Q: A histidine in the target's C-terminal tail lies among the heavy-chain loops of an antibody Fv. The target is a helix-turn-helix transcriptional regulator from Sphingomonadaceae.

Target sequence: MIISQLLDAQPHLTTRECEILECVALGMSAKEIARHVSLAPRTVERYIENMRLKMHARNSAHMVACGVFYGVIHVPS

Starting Fv: VH: QVQLVQSGAEVKKPGASVKVSCKAFGYTFTSHNIHWVRQAPGQGLEWVGWINPQVGVTKYAQKFQGRVTMTRDTSISTAYMELSRLRSDDTAVYYCARADFLSGGRNLAVWGQGTMVTVSS VL: DIQMTQSPSSVSASVGDRVTIACRASQDVDKYVNWYQQRPGKAPQLLIYAANKLQSGVPSRFSGSGSGTDFTLTINSLQPEDFATYYCQQVDSYPLTFGGGTKLEIK

A model of the two together, with the target as the first chain:
């Protein structure tokens, strides 16, 4: 029970979420991301908001920091 | 130019361990995942796992969980894959490959030359 | 695990022909399929990523299509250097599984 509850607190990002998070970490706008992943900009905005909520992040900067901490993305050079 | 150079061929007995190295050149080692993929003689490709060299986080295919350990040494830009309790069906060429940028860490654009590991009694 | 079923397992064709190789995923993998070429004795080389995007340096005679479960690699106007084995790989869900391969023989 307790271990299962701890695992449920950790975010599980889909491949599309990881791809979009990489783009956010590079400072790309929703329009730029949309072109890269072949989605509408509004759909990209929805992914970003849902991912932020899933990761319990206050904003995009916090979300990127979490992504690096969990090893889902890298800090760009 | 981006390049991955692997350690040389190994011959091992069943029950032993092998550790293959993969040295990176021409890019920032910590900014890309390194994947390991193997290919048994005459067979297809099989994904083993990856490591994020920046933070050391790994992901393994379940069939290798408990037998494989992926590590890195960022000071020499080198990734390692160690496979323990070897058996004859572990005989394969083991490749390292670097994931491309903006791929969710999963597009394997640059490959090492491969390391033949032979397990025989 | 997601199974990737490639067909055909081998194909024989002439220079100048158009060849299509199919790959079917056992479940929806969105667009997250890569295609690789492996020449005998060499490491694989990435041709196509995200189902239909051409990797830098790959000739335009290679193209990919599909989404969900059904994917194809097409080689237009085969060249002698295209003799190789081709693999699809889904990269949506772990483990990141490859198809069984398609050996292309040039007559």
């Amino acid at each position: 029970m307790i271990i299962s509850q701890l695992l449920d607190a950790q975010p599980h990002l889909t491949t599309r979420e990881c791809e979009i998070l990489e783009c956010v970490a590079l400072g790309m706008s929703a329009k730029e991301i949309a072109r890269h992943v072949s989605l509408a900009p509004r759909t990209v905005e929805r992914y970003i908001e849902n991912m932020r909520l899933k990761m319990h992040a206050r904003n995009s900067a916090h979300m990127v920091a979490c992504g690096v901490f969990y090893g889902v993305i890298h800090v760009p050079s | 130019q981006v390049q991955l150079v692997q350690s040389g061929a190994e011959v091992k007995k069943p029950g032993a361990s092998v550790k293959v190295s993969c040295k990176a050149f021409g890019y920032t080692f910590t900014s890309h995942n390194i994947h390991w993929v193997r290919q048994a003689p005459g067979q297809g490709l099989e994904w083993v796992g990856w490591i994020n060299p920046q933070v050391g986080v790994t992901k393994y295919a379940q069939k290798f969980q408990g037998r494989v350990t992926m590590t890195r040494d960022t000071s020499i830009s080198t990734a390692y894959m160690e496979l323990s309790r070897l058996r004859s069906d572990d005989t394969a060429v083991y490749y390292c490959a670097r994931a491309d940028f903006l791929s969710g860490g999963r597009n394997l654009a640059v490959w090492g030359q491969g390391t033949m590991v032979t397990v025989s009694s | 695990d997601i199974q990737m079923t490639q067909s055909p397992s081998s194909v024989s064709a002439s220079v100048g022909d158009r060849v299509t190789i199919a790959c079917r995923a056992s479940q929806d993998v969105d667009k997250y399929v890569n295609w690789y070429q492996q020449r005998p004795g060499k490491a694989p080389q990435l041709l196509i990523y995200a189902a239909n995007k051409l990797q830098s340096g790959v000739p335009s005679r290679f193209s990919g299509s599909g989404s969900g479960t059904d994917f194809t690699l097409t080689i237009n106007s085969l060249q002698p250097e295209d003799f190789a084995t081709y693999y699809c790989q889904q990269v949506d869900s772990y483990p990141l599984t490859f198809g069984g391969g398609t050996k292309l023989e040039i007559k």

What kind of evidence describes this pair?

A: Structures and binding effects alike are computational predictions, with no experimental measurements behind them. HC and LC mark the antibody's heavy and light chains, and numbering is sequential along each chain.

Q: What does HC Asp100Thr do in CDR-H3?

A: It is predicted to boost binding and becomes the running best. Neither residue steadily contacts the target, but the neighbours shift. HC Phe101 gains target His74 and HC Ser103 hydrogen-bonds to target Glu19, while HC Leu102 leaves target Leu26 and His36. Removing a negative charge may help the loop settle beside an acidic helix.

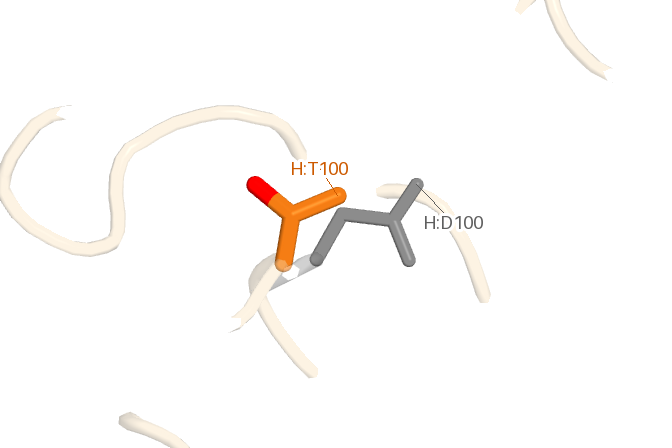
HC Asp100Thr, with the old side chain gray and the new one orange; target residues, blue in close-ups, are too distant to appear here. These views use one predicted model apiece and draw its polar contacts as dashes; the description keeps to bonds found in a majority of the models.

Q: And HC Leu102Phe, in the same loop?

A: The modelled interface improves, so this replacement joins the running best. Both side chains rest against target Glu22. The broader ring may cover that surface better, though the contacts alone do not explain the gain.

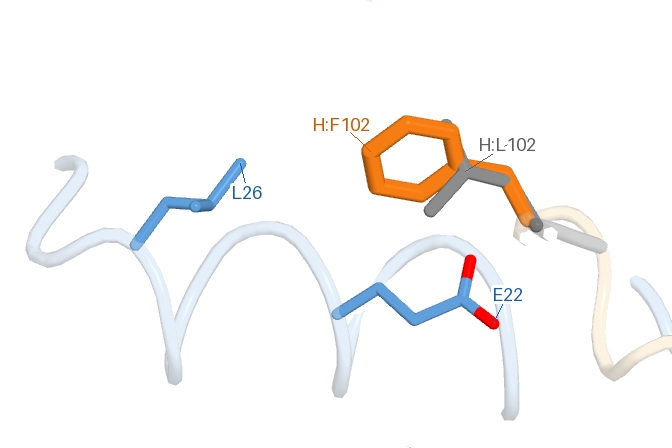
HC Leu102Phe beside target Glu22 and Leu26.

Q: How does HC Asn52Asp fare in CDR-H2?

A: It is a far poorer predicted binder. Asparagine lies against target Gly71 and hydrogen-bonds to its backbone, whereas the variant cannot be placed reliably. Aspartate has a similar shape, so the likely trouble is exchanging a hydrogen-bond donor for a negative charge.

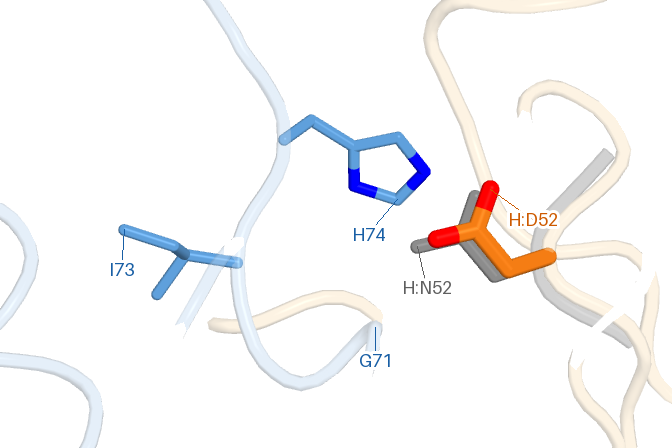
HC Asn52Asp, overlaid on the earlier pose, with target Gly71, Ile73 and His74.

Q: What about LC Asp92Gly in CDR-L3?

A: This step is predicted to diminish binding greatly. Glycine keeps the backbone-to-backbone hydrogen bond with target Thr15, but the bond from the aspartate side chain to that residue's backbone disappears. Added flexibility may compound the loss.

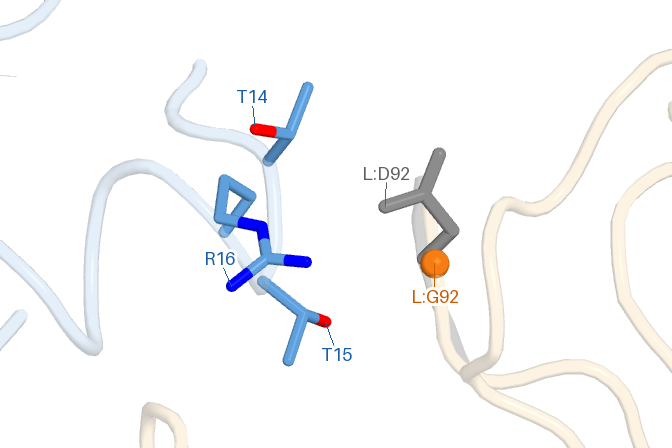
LC Asp92Gly with target Thr14, Thr15 and Arg16.

Q: What follows from LC Tyr32Asp in CDR-L1?

A: The modelled interface deteriorates sharply. Tyrosine spreads across target Thr15, Arg16 and Glu19, hydrogen-bonding to the latter two. With aspartate, no dependable binding arrangement emerges. An acid might suit the arginine, but it lacks the ring's reach and probably repels the glutamate.

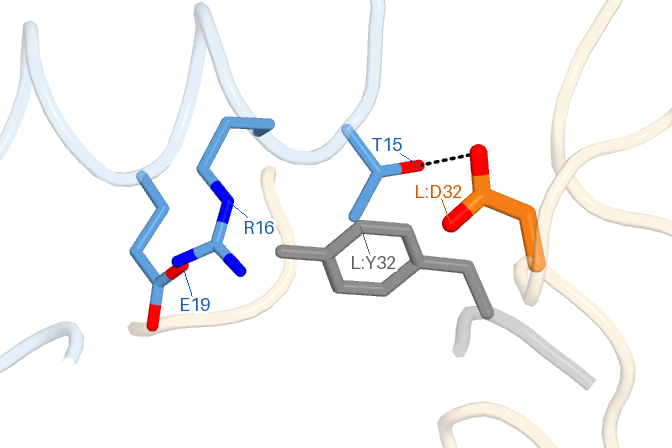
LC Tyr32Asp with target Thr15, Arg16 and Glu19.

Q: How does HC Ser31Thr in CDR-H1 compare?

A: Predicted binding is about the same, and serine stays. Serine only grazes target His74 and Ser77, while threonine hydrogen-bonds through its backbone to that histidine. An added bond does not necessarily bring a net benefit.

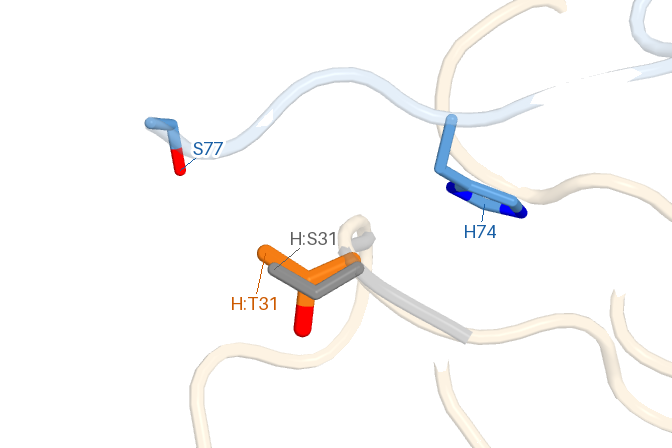
HC Ser31Thr near target His74 and Ser77.

Q: What happens with LC Tyr32Asn?

A: The variant is predicted to bind more weakly. Asparagine still touches target Thr15 but loses tyrosine's contacts with target Arg16 and Glu19. LC Asp92 also drops a bond to the target Thr15 backbone. LC Lys31 no longer sits near the like-charged target Arg16, but that relief apparently cannot make up for the shorter side chain.

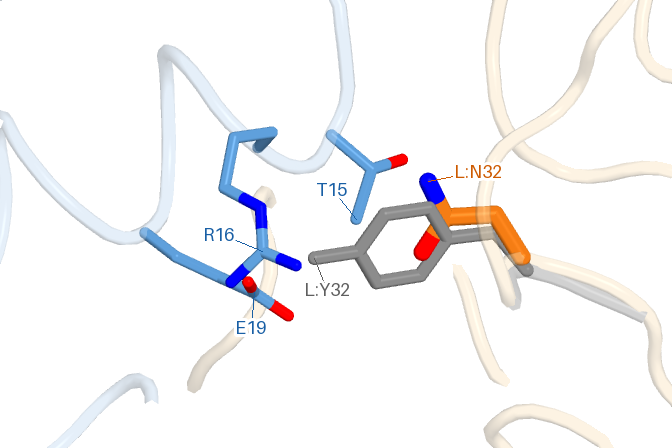
LC Tyr32Asn beside target Thr15, Arg16 and Glu19.

Q: And HC His32Tyr, in CDR-H1?

A: The prediction hardly moves, so histidine remains. Either ring merely brushes target His74, which suggests that this side chain contributes little directly.

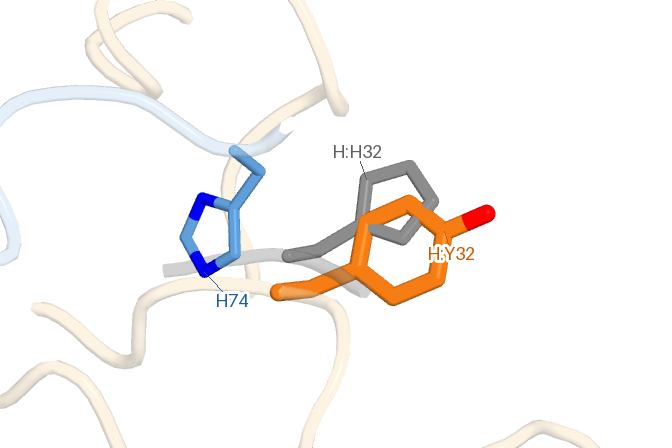
HC His32Tyr near target His74.

Q: What does HC Arg106Leu do in CDR-H3?

A: It is predicted to bind far more weakly. Arginine hydrogen-bonds to the backbone of target Leu13 and to target Thr15, and also leans on that threonine. The leucine variant has no trustworthy placement, plausibly because a shorter, nonpolar side chain can supply neither bond.

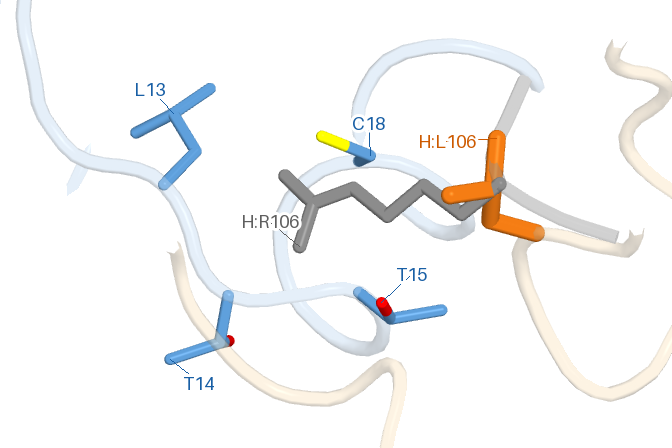
HC Arg106Leu, overlaid on the earlier pose, with target Leu13, Thr14, Thr15 and Cys18.

Q: How does LC Tyr32Trp turn out?

A: It makes a poorer predicted binder. Tryptophan covers target Thr15, Arg16 and Glu19 as tyrosine does, but without the hydrogen bonds. HC Ser103 also loses target Glu19, and LC Asp92 loses a bond to target Thr15. Taken with aspartate and asparagine, this suggests the position needs both a ring and a well-placed hydroxyl.

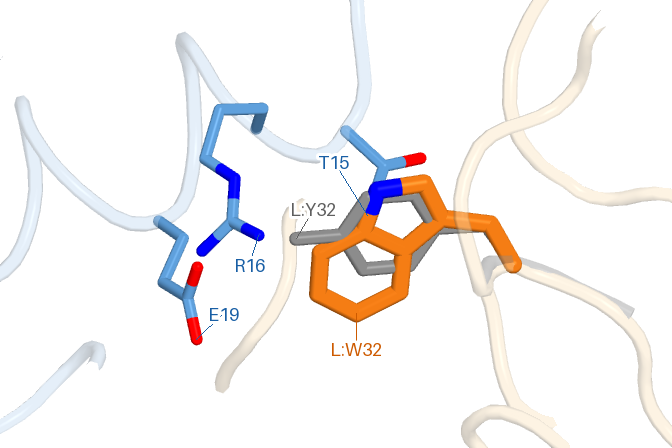
LC Tyr32Trp with target Thr15, Arg16 and Glu19.

Q: What about HC Arg106Lys?

A: The modelled interface deteriorates severely. Lysine retains a hydrogen bond to target Thr15 but loses the packing there and the bond to the target Leu13 backbone. Since leucine also fares badly, arginine's flat, multi-donor guanidinium group seems to matter beyond charge or bulk alone.

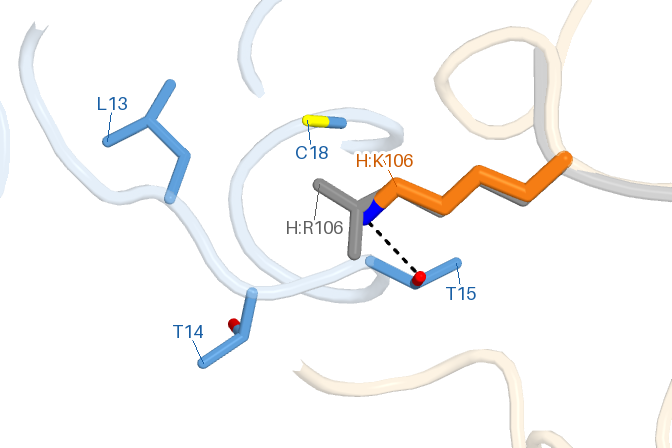
HC Arg106Lys with target Leu13, Thr14, Thr15 and Cys18.

Q: What comes of HC Gly104His in CDR-H3?

A: It is predicted to diminish binding substantially. Histidine keeps glycine's backbone bond to target Glu22, adds another bond to it and touches target Cys18. However, HC Ser103 trades target Glu19 for a further bond to Glu22, and HC Phe101 loses target His74. The added bulk probably distorts a loop that fits better with glycine.

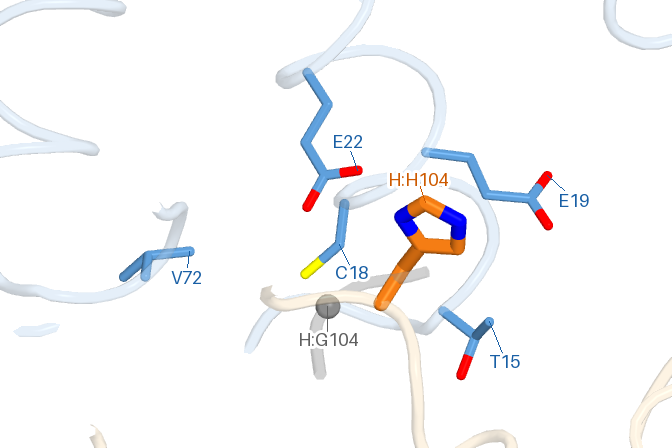
HC Gly104His among target Thr15, Cys18, Glu19, Glu22 and Val72.

Q: And next door, HC Ser103Glu?

A: This step gives a poorer predicted binder. The backbone bond to target Glu22 survives, but serine's hydrogen bond to target Glu19 gives way to two negative charges close together. LC Tyr32 also stops resting against target Glu19. Repulsion is the likely cause.

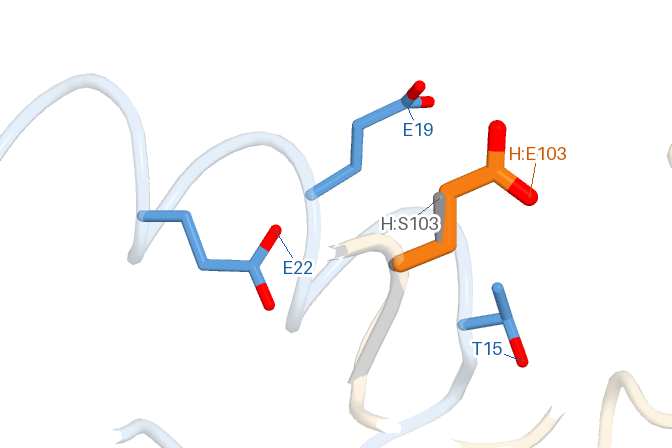
HC Ser103Glu with target Thr15, Glu19 and Glu22.

Q: What is the effect of HC Val55Leu in CDR-H2?

A: Predicted binding is essentially unchanged, and valine is kept. Valine skims target Val68, Phe69 and Gly71, whereas the longer leucine settles against Phe69. HC Phe101 gains contact with target Val75, but HC Gln54 loses its bond to that residue's backbone, so the changes may cancel.

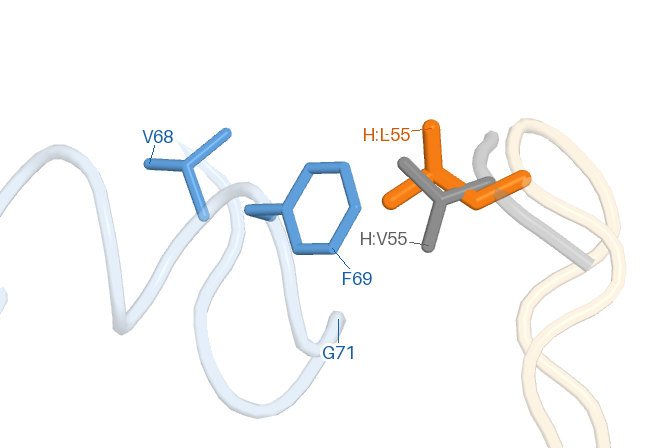
HC Val55Leu near target Val68, Phe69 and Gly71.

Q: How about HC Phe101Leu in CDR-H3?

A: It is a comparable predicted binder, and the running best keeps phenylalanine. The ring lies against target His74 and Pro76, while leucine makes no lasting contact. That packing apparently adds little.

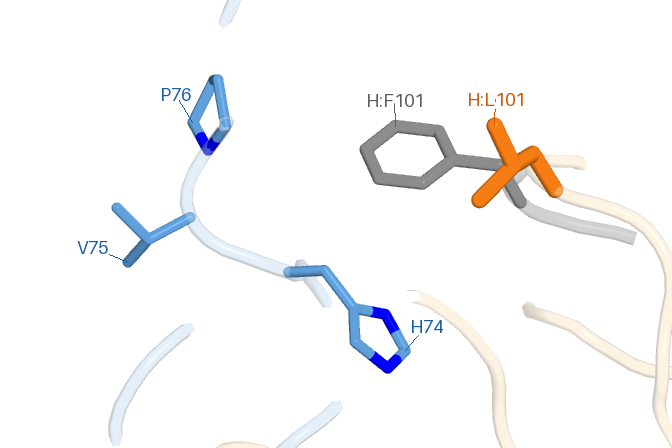
HC Phe101Leu with target His74, Val75 and Pro76.

Q: What does HC Trp50Arg do in CDR-H2?

A: The variant is predicted to bind more tightly and becomes the running best. Both residues make only glancing contact with target Gln10 and Gly71. Elsewhere, HC Val57 gains packing against target Gln10, and HC Phe102 comes away from target Glu22. The benefit may be indirect, as these contacts do not clearly explain it.

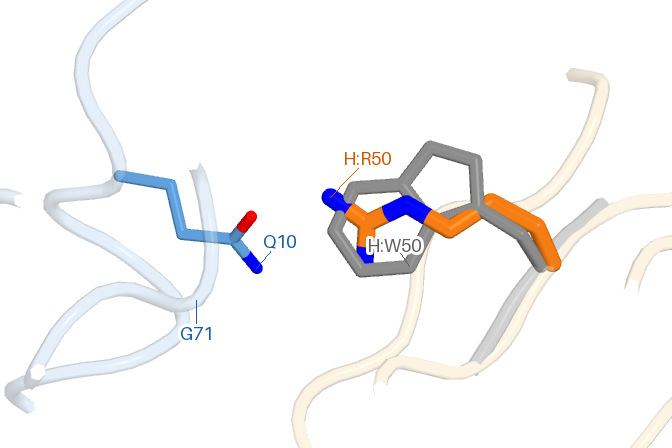
HC Trp50Arg near target Gln10 and Gly71.

Q: Which design is best overall?

A: The one carrying HC Trp50Arg + HC Asp100Thr + HC Leu102Phe. It is a far better predicted binder than the starting Fv, and its interface is modelled with confidence.

Final sequence: VH: QVQLVQSGAEVKKPGASVKVSCKAFGYTFTSHNIHWVRQAPGQGLEWVGRINPQVGVTKYAQKFQGRVTMTRDTSISTAYMELSRLRSDDTAVYYCARATFFSGGRNLAVWGQGTMVTVSS VL: DIQMTQSPSSVSASVGDRVTIACRASQDVDKYVNWYQQRPGKAPQLLIYAANKLQSGVPSRFSGSGSGTDFTLTINSLQPEDFATYYCQQVDSYPLTFGGGTKLEIK

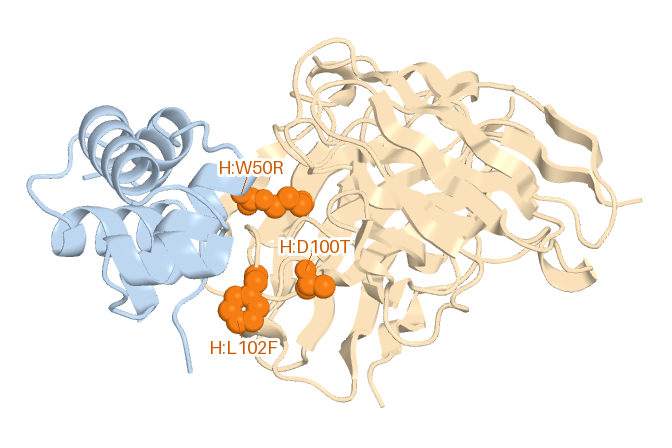
The whole final complex, with the target pale blue, the binder pale orange and the side chains that differ from the start as orange spheres.

Q: So what does this target want from a binder?

A: The predictions favor a precise hydrogen-bond network around target Leu13 through Glu22. That means arginine at HC 106, tyrosine's ring and hydroxyl at LC 32, and aspartate at LC 92, all meeting at target Thr15. Facing target Glu19 and Glu22, they favor the small, uncharged HC Ser103 and HC Gly104. At the target's tail, they favor the neutral amide of HC Asn52, which bonds to target Gly71 and His74 in the final model.

The gains come from positions with little or no direct contact: threonine at HC 100, phenylalanine at HC 102 and arginine at HC 50. HC positions 31, 32, 55 and 101 tolerate the replacements tried, without benefit. The predictions argue against new acids near target Glu19 or Gly71, bulk at HC 104, and giving up the network's hydrogen bonds, even through a replacement that looks conservative.